Biochemist: How does a nanobody grip a helical surface where greasy side chains lie among acids and arginines? It has to cover the former without stranding the charges. Our target is the flagellar protein FliJ from Hypericibacter.

Target: MSALDQLVRLHRWRLEEERRKMAELQRLAERLTDQIKTLDESLEREAVAVKENKTLEMARAFAAFADLARLRREKLARSQTDVNLRIEQARESVLETYRELEKYEQAHKTREDRKQADIRRRERIREDEIGMDLHRRRR

Starting nanobody: EVQLVESGGGLVQAGGSLRLFCAASGFTLSSYAMAWLRQAPGKRREWVALIDRYGLAAYADSVKDRFTISRDNAKNTVSLQMNSLKPEDTAIYFCARFGDFGAGLWGQGTQVTVSS

The two are predicted to dock like this:
Amino acid sequence: MSALDQLVRLHRWRLEEERRKMAELQRLAERLTDQIKTLDESLEREAVAVKENKTLEMARAFAAFADLARLRREKLARSQTDVNLRIEQARESVLETYRELEKYEQAHKTREDRKQADIRRRERIREDEIGMDLHRRRR
Amino acid sequence: EVQLVESGGGLVQAGGSLRLFCAASGFTLSSYAMAWLRQAPGKRREWVALIDRYGLAAYADSVKDRFTISRDNAKNTVSLQMNSLKPEDTAIYFCARFGDFGAGLWGQGTQVTVSS
């Protein structure tokens, strides 16, 4: 296995690992979005319930719930911002690795094309020698 | 039909712990925010704890950090873990769907008595 073969394999592996890490971050971002949606739905649903069946104790319970939900929502939103930043960084790393891999794949292809051209050239020389030898034996 | 059955009450010494359970039938618990209320003799019914259908919980100031509400949607139950109990926690404890407080749709209740 050539050094160039090893470099292509290494960069393919790196690209796959970086894509896997980005996918994990994307799944985390989806979970954070779902959690925020869950909080918003809970606040909306329980606000309707308070409006329909208002008592002092229901209003007190909802106020306490809403305060905690808003604080939790703030924490989730900050996490979402951080994860989105990490996703952008991961995307840039994937693109950089892809460009490097493309470079080594092209170099590998060029070397293989030269190798095959050399093989075909040596076969033509051998075939020409056989033909010349056959021609001489008839003279 | 909708039914809520509370259990787990009893007599306990101050500083002790109890766990209450609320078993729901006739509806799917997972679709509702659930609450515990309590009523001491001669007093109005008061809200104790609330848990939404996703597990976010809120508590009355008087029980905060001592009580924990949780839900088990697979068993169709809500529970209330009560720690560091005080005589003023003595009450009948009721389970209800959050929207049903004002409509009086509670279970029969379970008595908790905390002795000095």

Structural biologist: However plausible they seem, the structures and binding effects here are only predictions, not measurements. Numbering runs sequentially along each chain, not by an antibody scheme. Changes are always in the binder, and the residues they contact are the target's.

Biochemist: What does D52→Y + G99→F do to the starting design?

Structural biologist: The modelled interaction gets much weaker. D52 in CDR2 hydrogen-bonds to target S42 and lies against F65, while G99 in CDR3 bonds to N53 through its backbone. The variant has no reliable placement, perhaps because the rings need more room, so we keep the start.

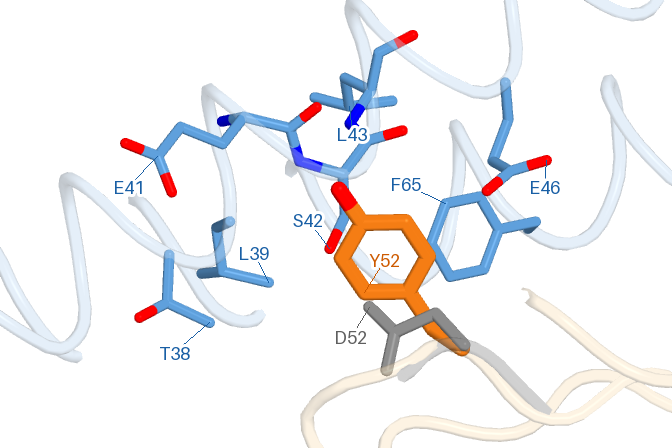
D52→Y overlaid on the earlier pose near target S42 and F65, with the old side chain gray, the new orange and target residues blue. Here and below, any dashes link polar atoms that lie close in one sampled model; the text follows the consensus of the predictions, so the two can differ.

Biochemist: And L50→Q + Y54→H, both in CDR2?

Structural biologist: Much weaker in the model, with no convincing pose. L50 covers target F65, and Y54 rests on T38 and hydrogen-bonds to E41. A polar amide may be a poor cover for that phenyl ring, but the histidine could also be responsible.

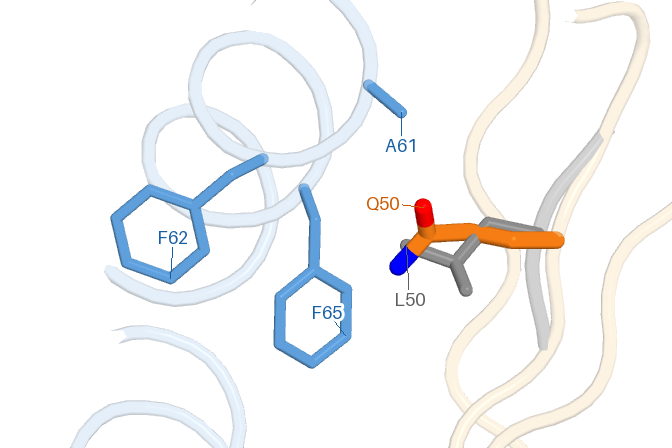
L50→Q overlaid on the earlier pose beside target A61, F62 and F65.

Biochemist: What about Y32→E + Y54→F?

Structural biologist: The modelled interaction gets stronger, making this the current lead. In CDR1, Y32 only grazes target R45, whereas E32 forms a salt bridge with it. F54 gives up the bond to E41 but stays on T38. The new charge pair plausibly outweighs the missing hydroxyl, though neither change is tested alone.

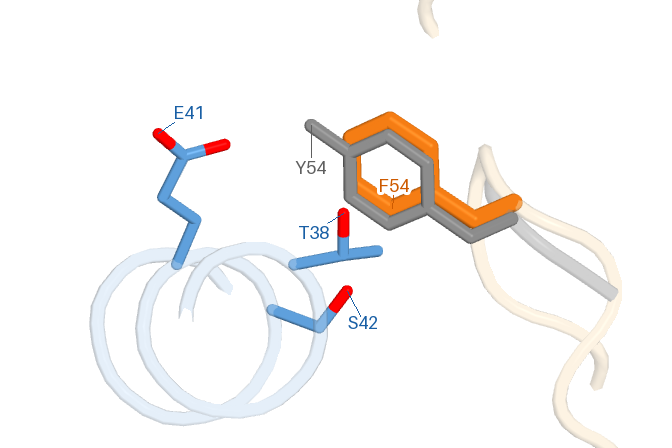
Y54→F beside target T38, E41 and S42.

Biochemist: How does L56→S + F98→V fare?

Structural biologist: It greatly weakens the modelled interaction. L56 in CDR2 lies on target F65, A69 and R72, and F98 in CDR3 spans E46, A49, V50 and M58. Shrinking both probably removes too much packing, and no dependable pose emerges.

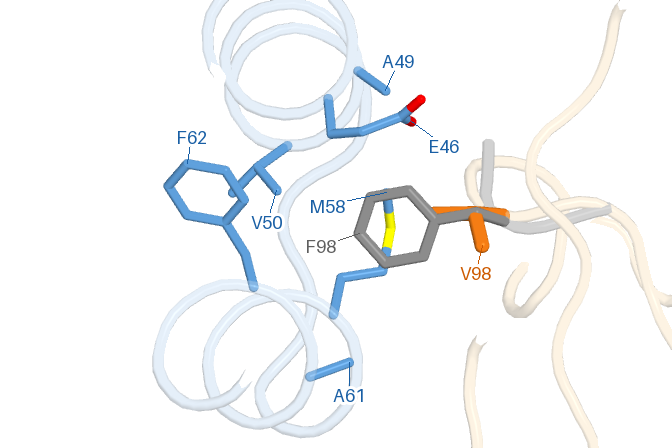
F98→V overlaid on the earlier pose near target E46, A49, V50 and M58.

Biochemist: And A33→N + A57→V?

Structural biologist: The predicted interaction is far weaker. A33 in CDR1 only brushes target E46, as A57 in CDR2 does L68. Those faint contacts don't explain why the pose becomes uncertain.

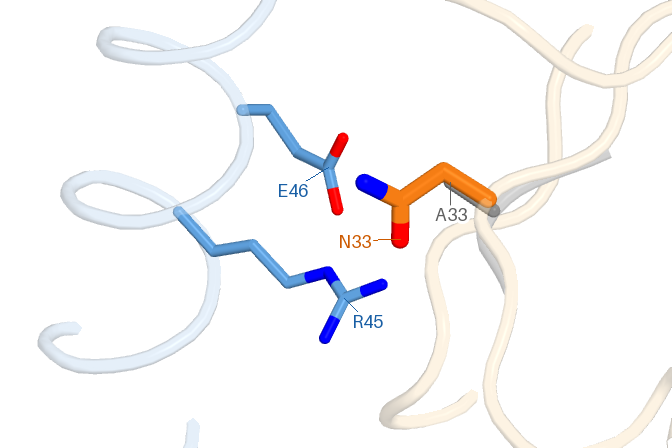
A33→N overlaid on the earlier pose near target R45 and E46.

Biochemist: What happens with L50→Y + G102→D?

Structural biologist: The modelled interaction gets weaker. Y50 keeps leucine's contact with target F65 and hydrogen-bonds to E46, but leaves A61. In CDR3, D102 rests on T55, which glycine hardly reached. An added hydrogen bond need not repay the cost of taking polar groups out of water.

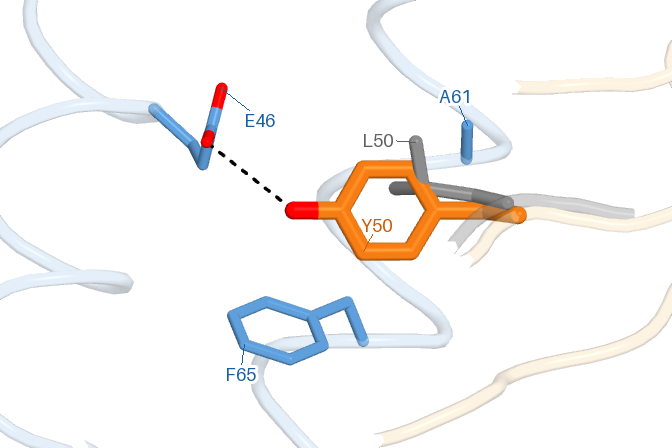
L50→Y among target E46, A61 and F65.

Biochemist: What of S31→G + L56→D?

Structural biologist: This strengthens the modelled interaction and becomes the current lead. D56 trades leucine's packing on target F65, A69 and R72 for contact with L68 and a salt bridge to R72. In CDR1, G31 loses serine's backbone bond to target R45.

The interface also rearranges: binder E32 loses its salt bridge, D52 lets go of S42, and F54 reaches R72. Pairing an acid with that arginine is an attractive explanation, but the glycine may contribute.

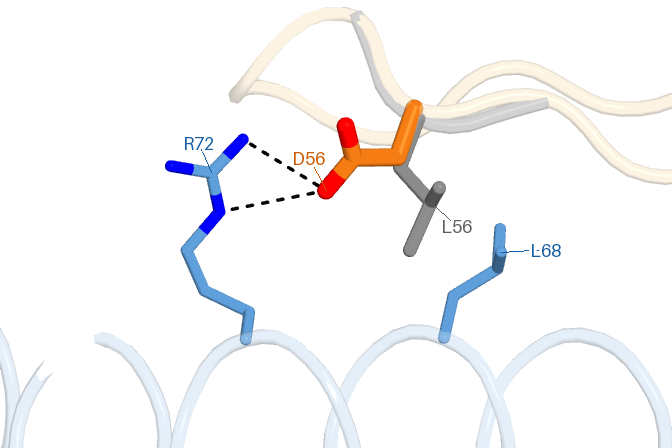
L56→D near target L68 and R72, with the old binder overlaid on the new pose.

Biochemist: And F54→V + F101→V?

Structural biologist: A large weakening in the model. F54 now lies against target L39 and R72, and F101 in CDR3 covers M58 and A61. Valines probably cannot fill the space of both rings, and the variant finds no trustworthy pose.

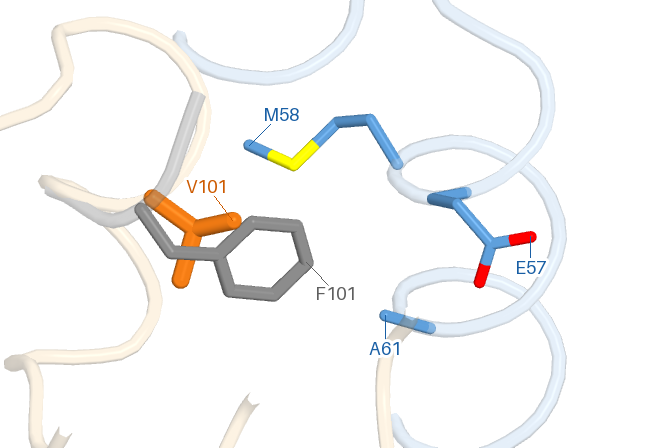
F101→V near target E57, M58 and A61.

Biochemist: How about G31→L + D52→Q + F101→V?

Structural biologist: The modelled interaction gets much weaker. L31 makes no lasting contact where glycine skimmed target R45. Q52 keeps aspartate's packing on F65, bonds to its backbone and reaches L68. However, V101 holds M58 without A61, and framework W47 loses its backbone bond to target E57. Those losses may outweigh the gains.

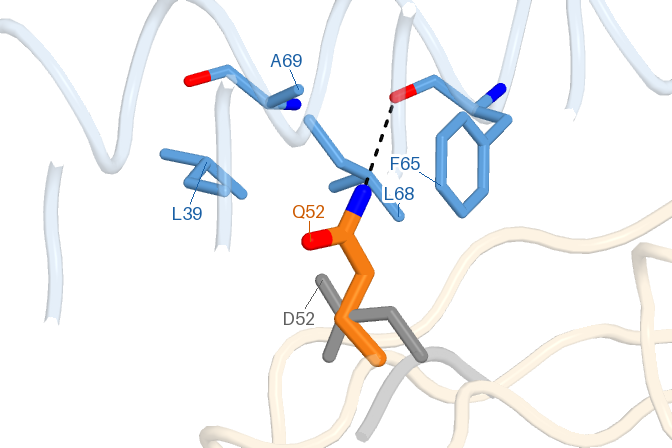
D52→Q among target L39, F65, L68 and A69.

Biochemist: What comes of F54→Y + F98→L + F101→I?

Structural biologist: A stronger modelled interaction, so this is now the current lead. The restored Y54 stays on target R72 but leaves L39. L98 keeps E46, A61 and F65 while releasing F62, and I101 holds M58 and exchanges A61 for E57.

The binder's own R45, in the framework, gains a salt bridge to target E57, although W47 loses its bond there and binder E32 nears the like charge of target E46. Slimmer hydrophobic side chains may let CDR3 seat better, but the credit belongs to the set.

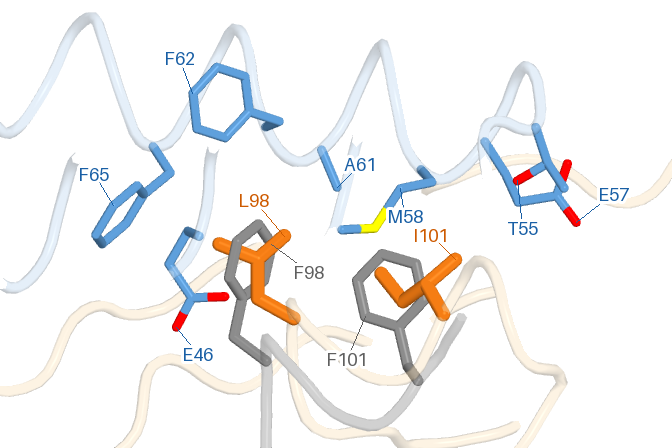
F98→L + F101→I against target E46, E57, M58, A61, F62 and F65.

Biochemist: And R53→N + G99→R?

Structural biologist: The modelled interaction is essentially unchanged, and the current lead stays. N53 in CDR2 removes a positive charge near target R45 and makes no steady contact. R99 keeps glycine's backbone bond, by now to target E46, and adds a salt bridge there, but itself sits near target R45. The repulsion may simply have moved.

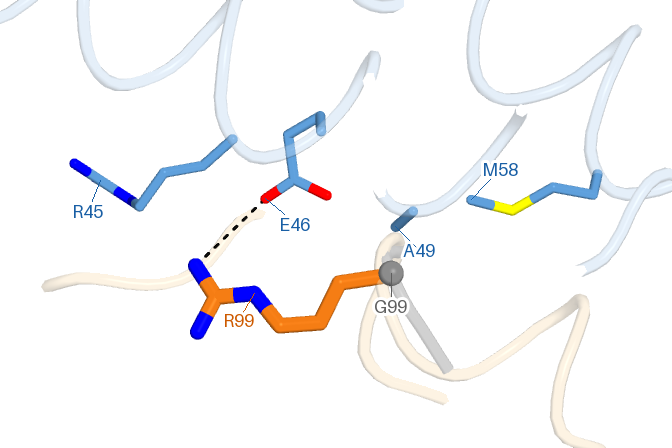
G99→R near target R45 and E46.

Biochemist: What does L50→I + A103→G do?

Structural biologist: It leaves the modelled interaction weaker. I50 keeps target A64 and F65 and adds L68, while position 103 in CDR3 hardly meets N53 either way. Binder W47 regains its bond to target E57, but binder R45 loses its salt bridge there, which may be the greater cost.

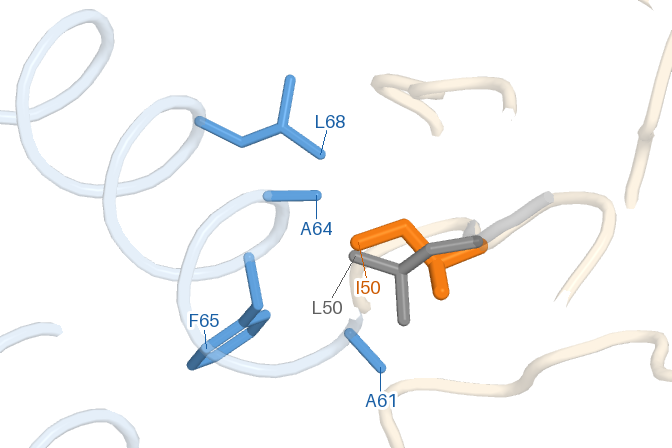
L50→I beside target A61, A64, F65 and L68.

Biochemist: What about L98→V + G99→V + G102→L?

Structural biologist: The modelled interaction weakens sharply, with no credible pose. Valine shortens the side chain lying on target E46, A61 and F65. Branching at 99 could disturb its backbone bond to E46, and leucine adds bulk where G102 skims N53, T55 and M58.

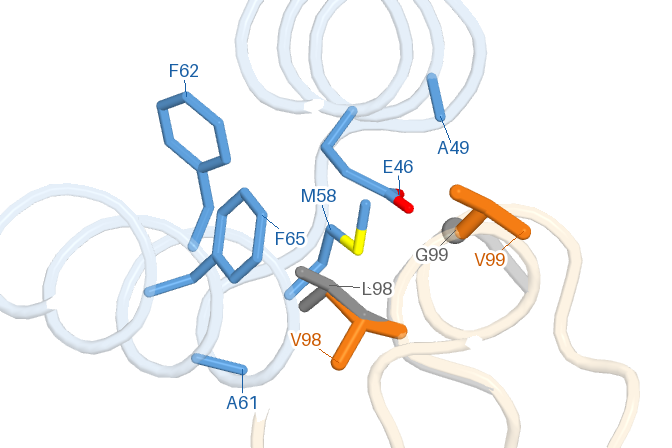
L98→V + G99→V overlaid on the earlier pose near target E46, A61 and F65.

Biochemist: And D56→Q + L98→V + G102→Y?

Structural biologist: Far weaker in the prediction, and the placement is unresolved. Neutral glutamine cannot replace aspartate's salt bridge to target R72, and 102 again grows bulky. Every variant carrying V98 fares badly, which makes it a suspect, though it never appears alone.

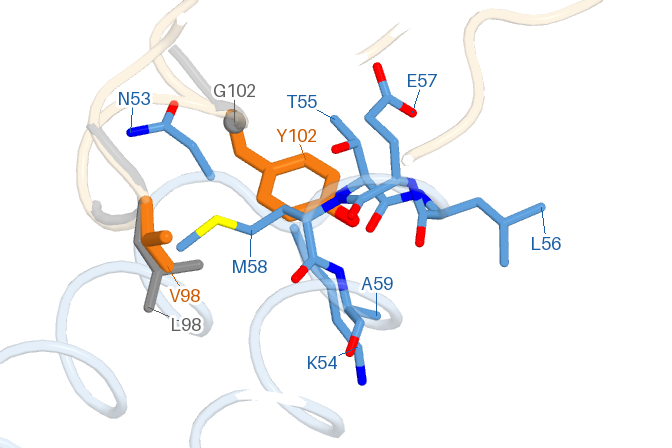
L98→V + G102→Y overlaid on the earlier pose near target N53, T55 and M58.

Biochemist: How does D52→G + I101→L turn out?

Structural biologist: The modelled interaction becomes much weaker, with no secure pose. Glycine removes the side chain lying on target F65 and L68 and may loosen CDR2. Leucine moves the branch point of a residue fitted against E57 and M58. Either could matter.

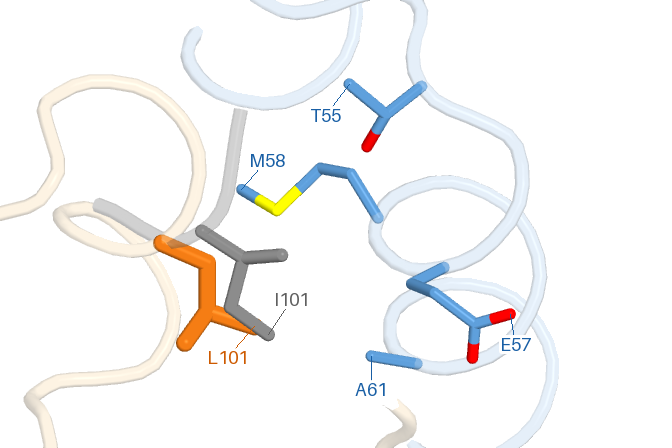
I101→L near target E57 and M58.

Biochemist: And L50→V + I101→K + G102→L?

Structural biologist: Predicted binding weakens greatly. V50 keeps target A64 but no longer reaches F65. K101 gives up isoleucine's packing and makes no steady contact, despite the nearby acid E57, and L102 finds no partner either. Binder R45 loses its salt bridge, and D52 and D56 leave L68, so the grip seems to loosen throughout.

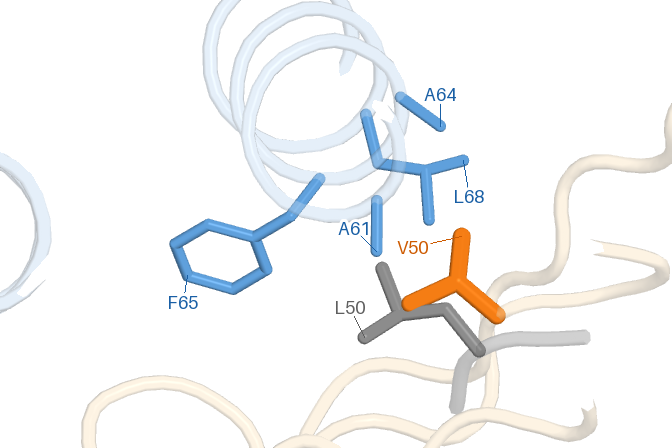
L50→V beside target A64, F65 and L68.

Biochemist: What about Y54→S + L98→I?

Structural biologist: The modelled interaction gets much weaker, and no pose is reliable. Serine removes the ring lying on target R72. Isoleucine, like valine, branches next to the backbone and may fit E46, A61 and F65 less well than leucine.

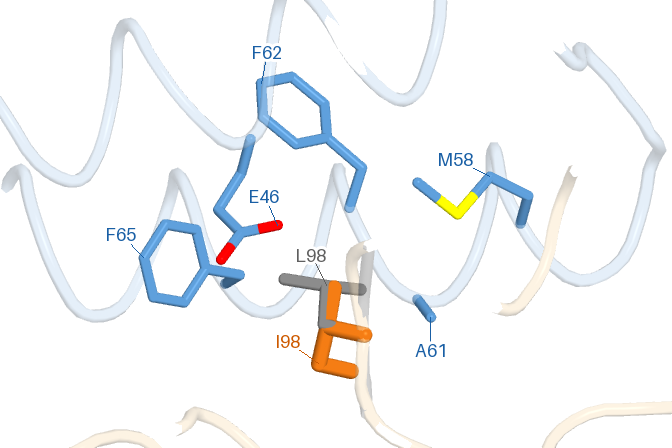
L98→I overlaid on the earlier pose near target E46, A61 and F65.

Biochemist: Which design comes out best overall?

Structural biologist: The one carrying S31→G + Y32→E + L56→D + F98→L + F101→I, with position 54 back to tyrosine. Its modelled interaction is much stronger than the start's, though confidence in the interface is only moderate.

Final nanobody: EVQLVESGGGLVQAGGSLRLFCAASGFTLSGEAMAWLRQAPGKRREWVALIDRYGDAAYADSVKDRFTISRDNAKNTVSLQMNSLKPEDTAIYFCARLGDIGAGLWGQGTQVTVSS

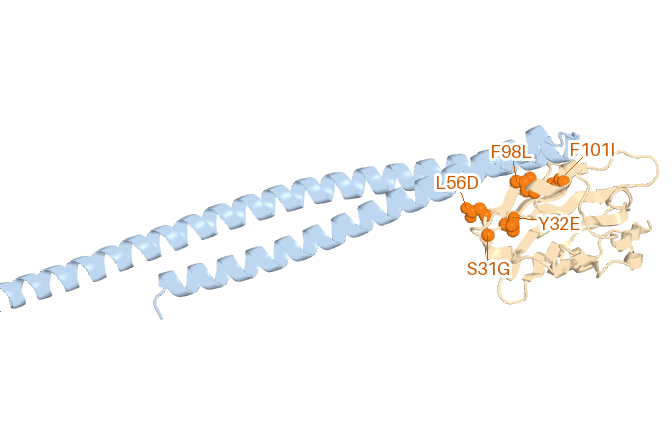
The final complex, with the target pale blue, the binder pale orange and side chains that differ from the start as orange spheres.

Biochemist: So what does this target want from a binder?

Structural biologist: The predictions favor a well-fitted hydrophobic cover over target M58, A61, A64, F65 and L68, supplied by binder W47, L50, L98 and I101, with A33, D52 and A58 alongside. Around it they favor opposite charges: binder D56 against target R72, and binder R45 against target E57. Position 54 does best with tyrosine or phenylalanine, and the backbone at 99 bonds to target E46.

They disfavor valine or isoleucine at 98, a small residue at 54, replacing L50 or D52, and bulk at 102, although these lessons all come from combined changes. An extra hydrogen bond or salt bridge is no guarantee of a predicted gain, especially if it comes with lost packing or a neighbouring like charge.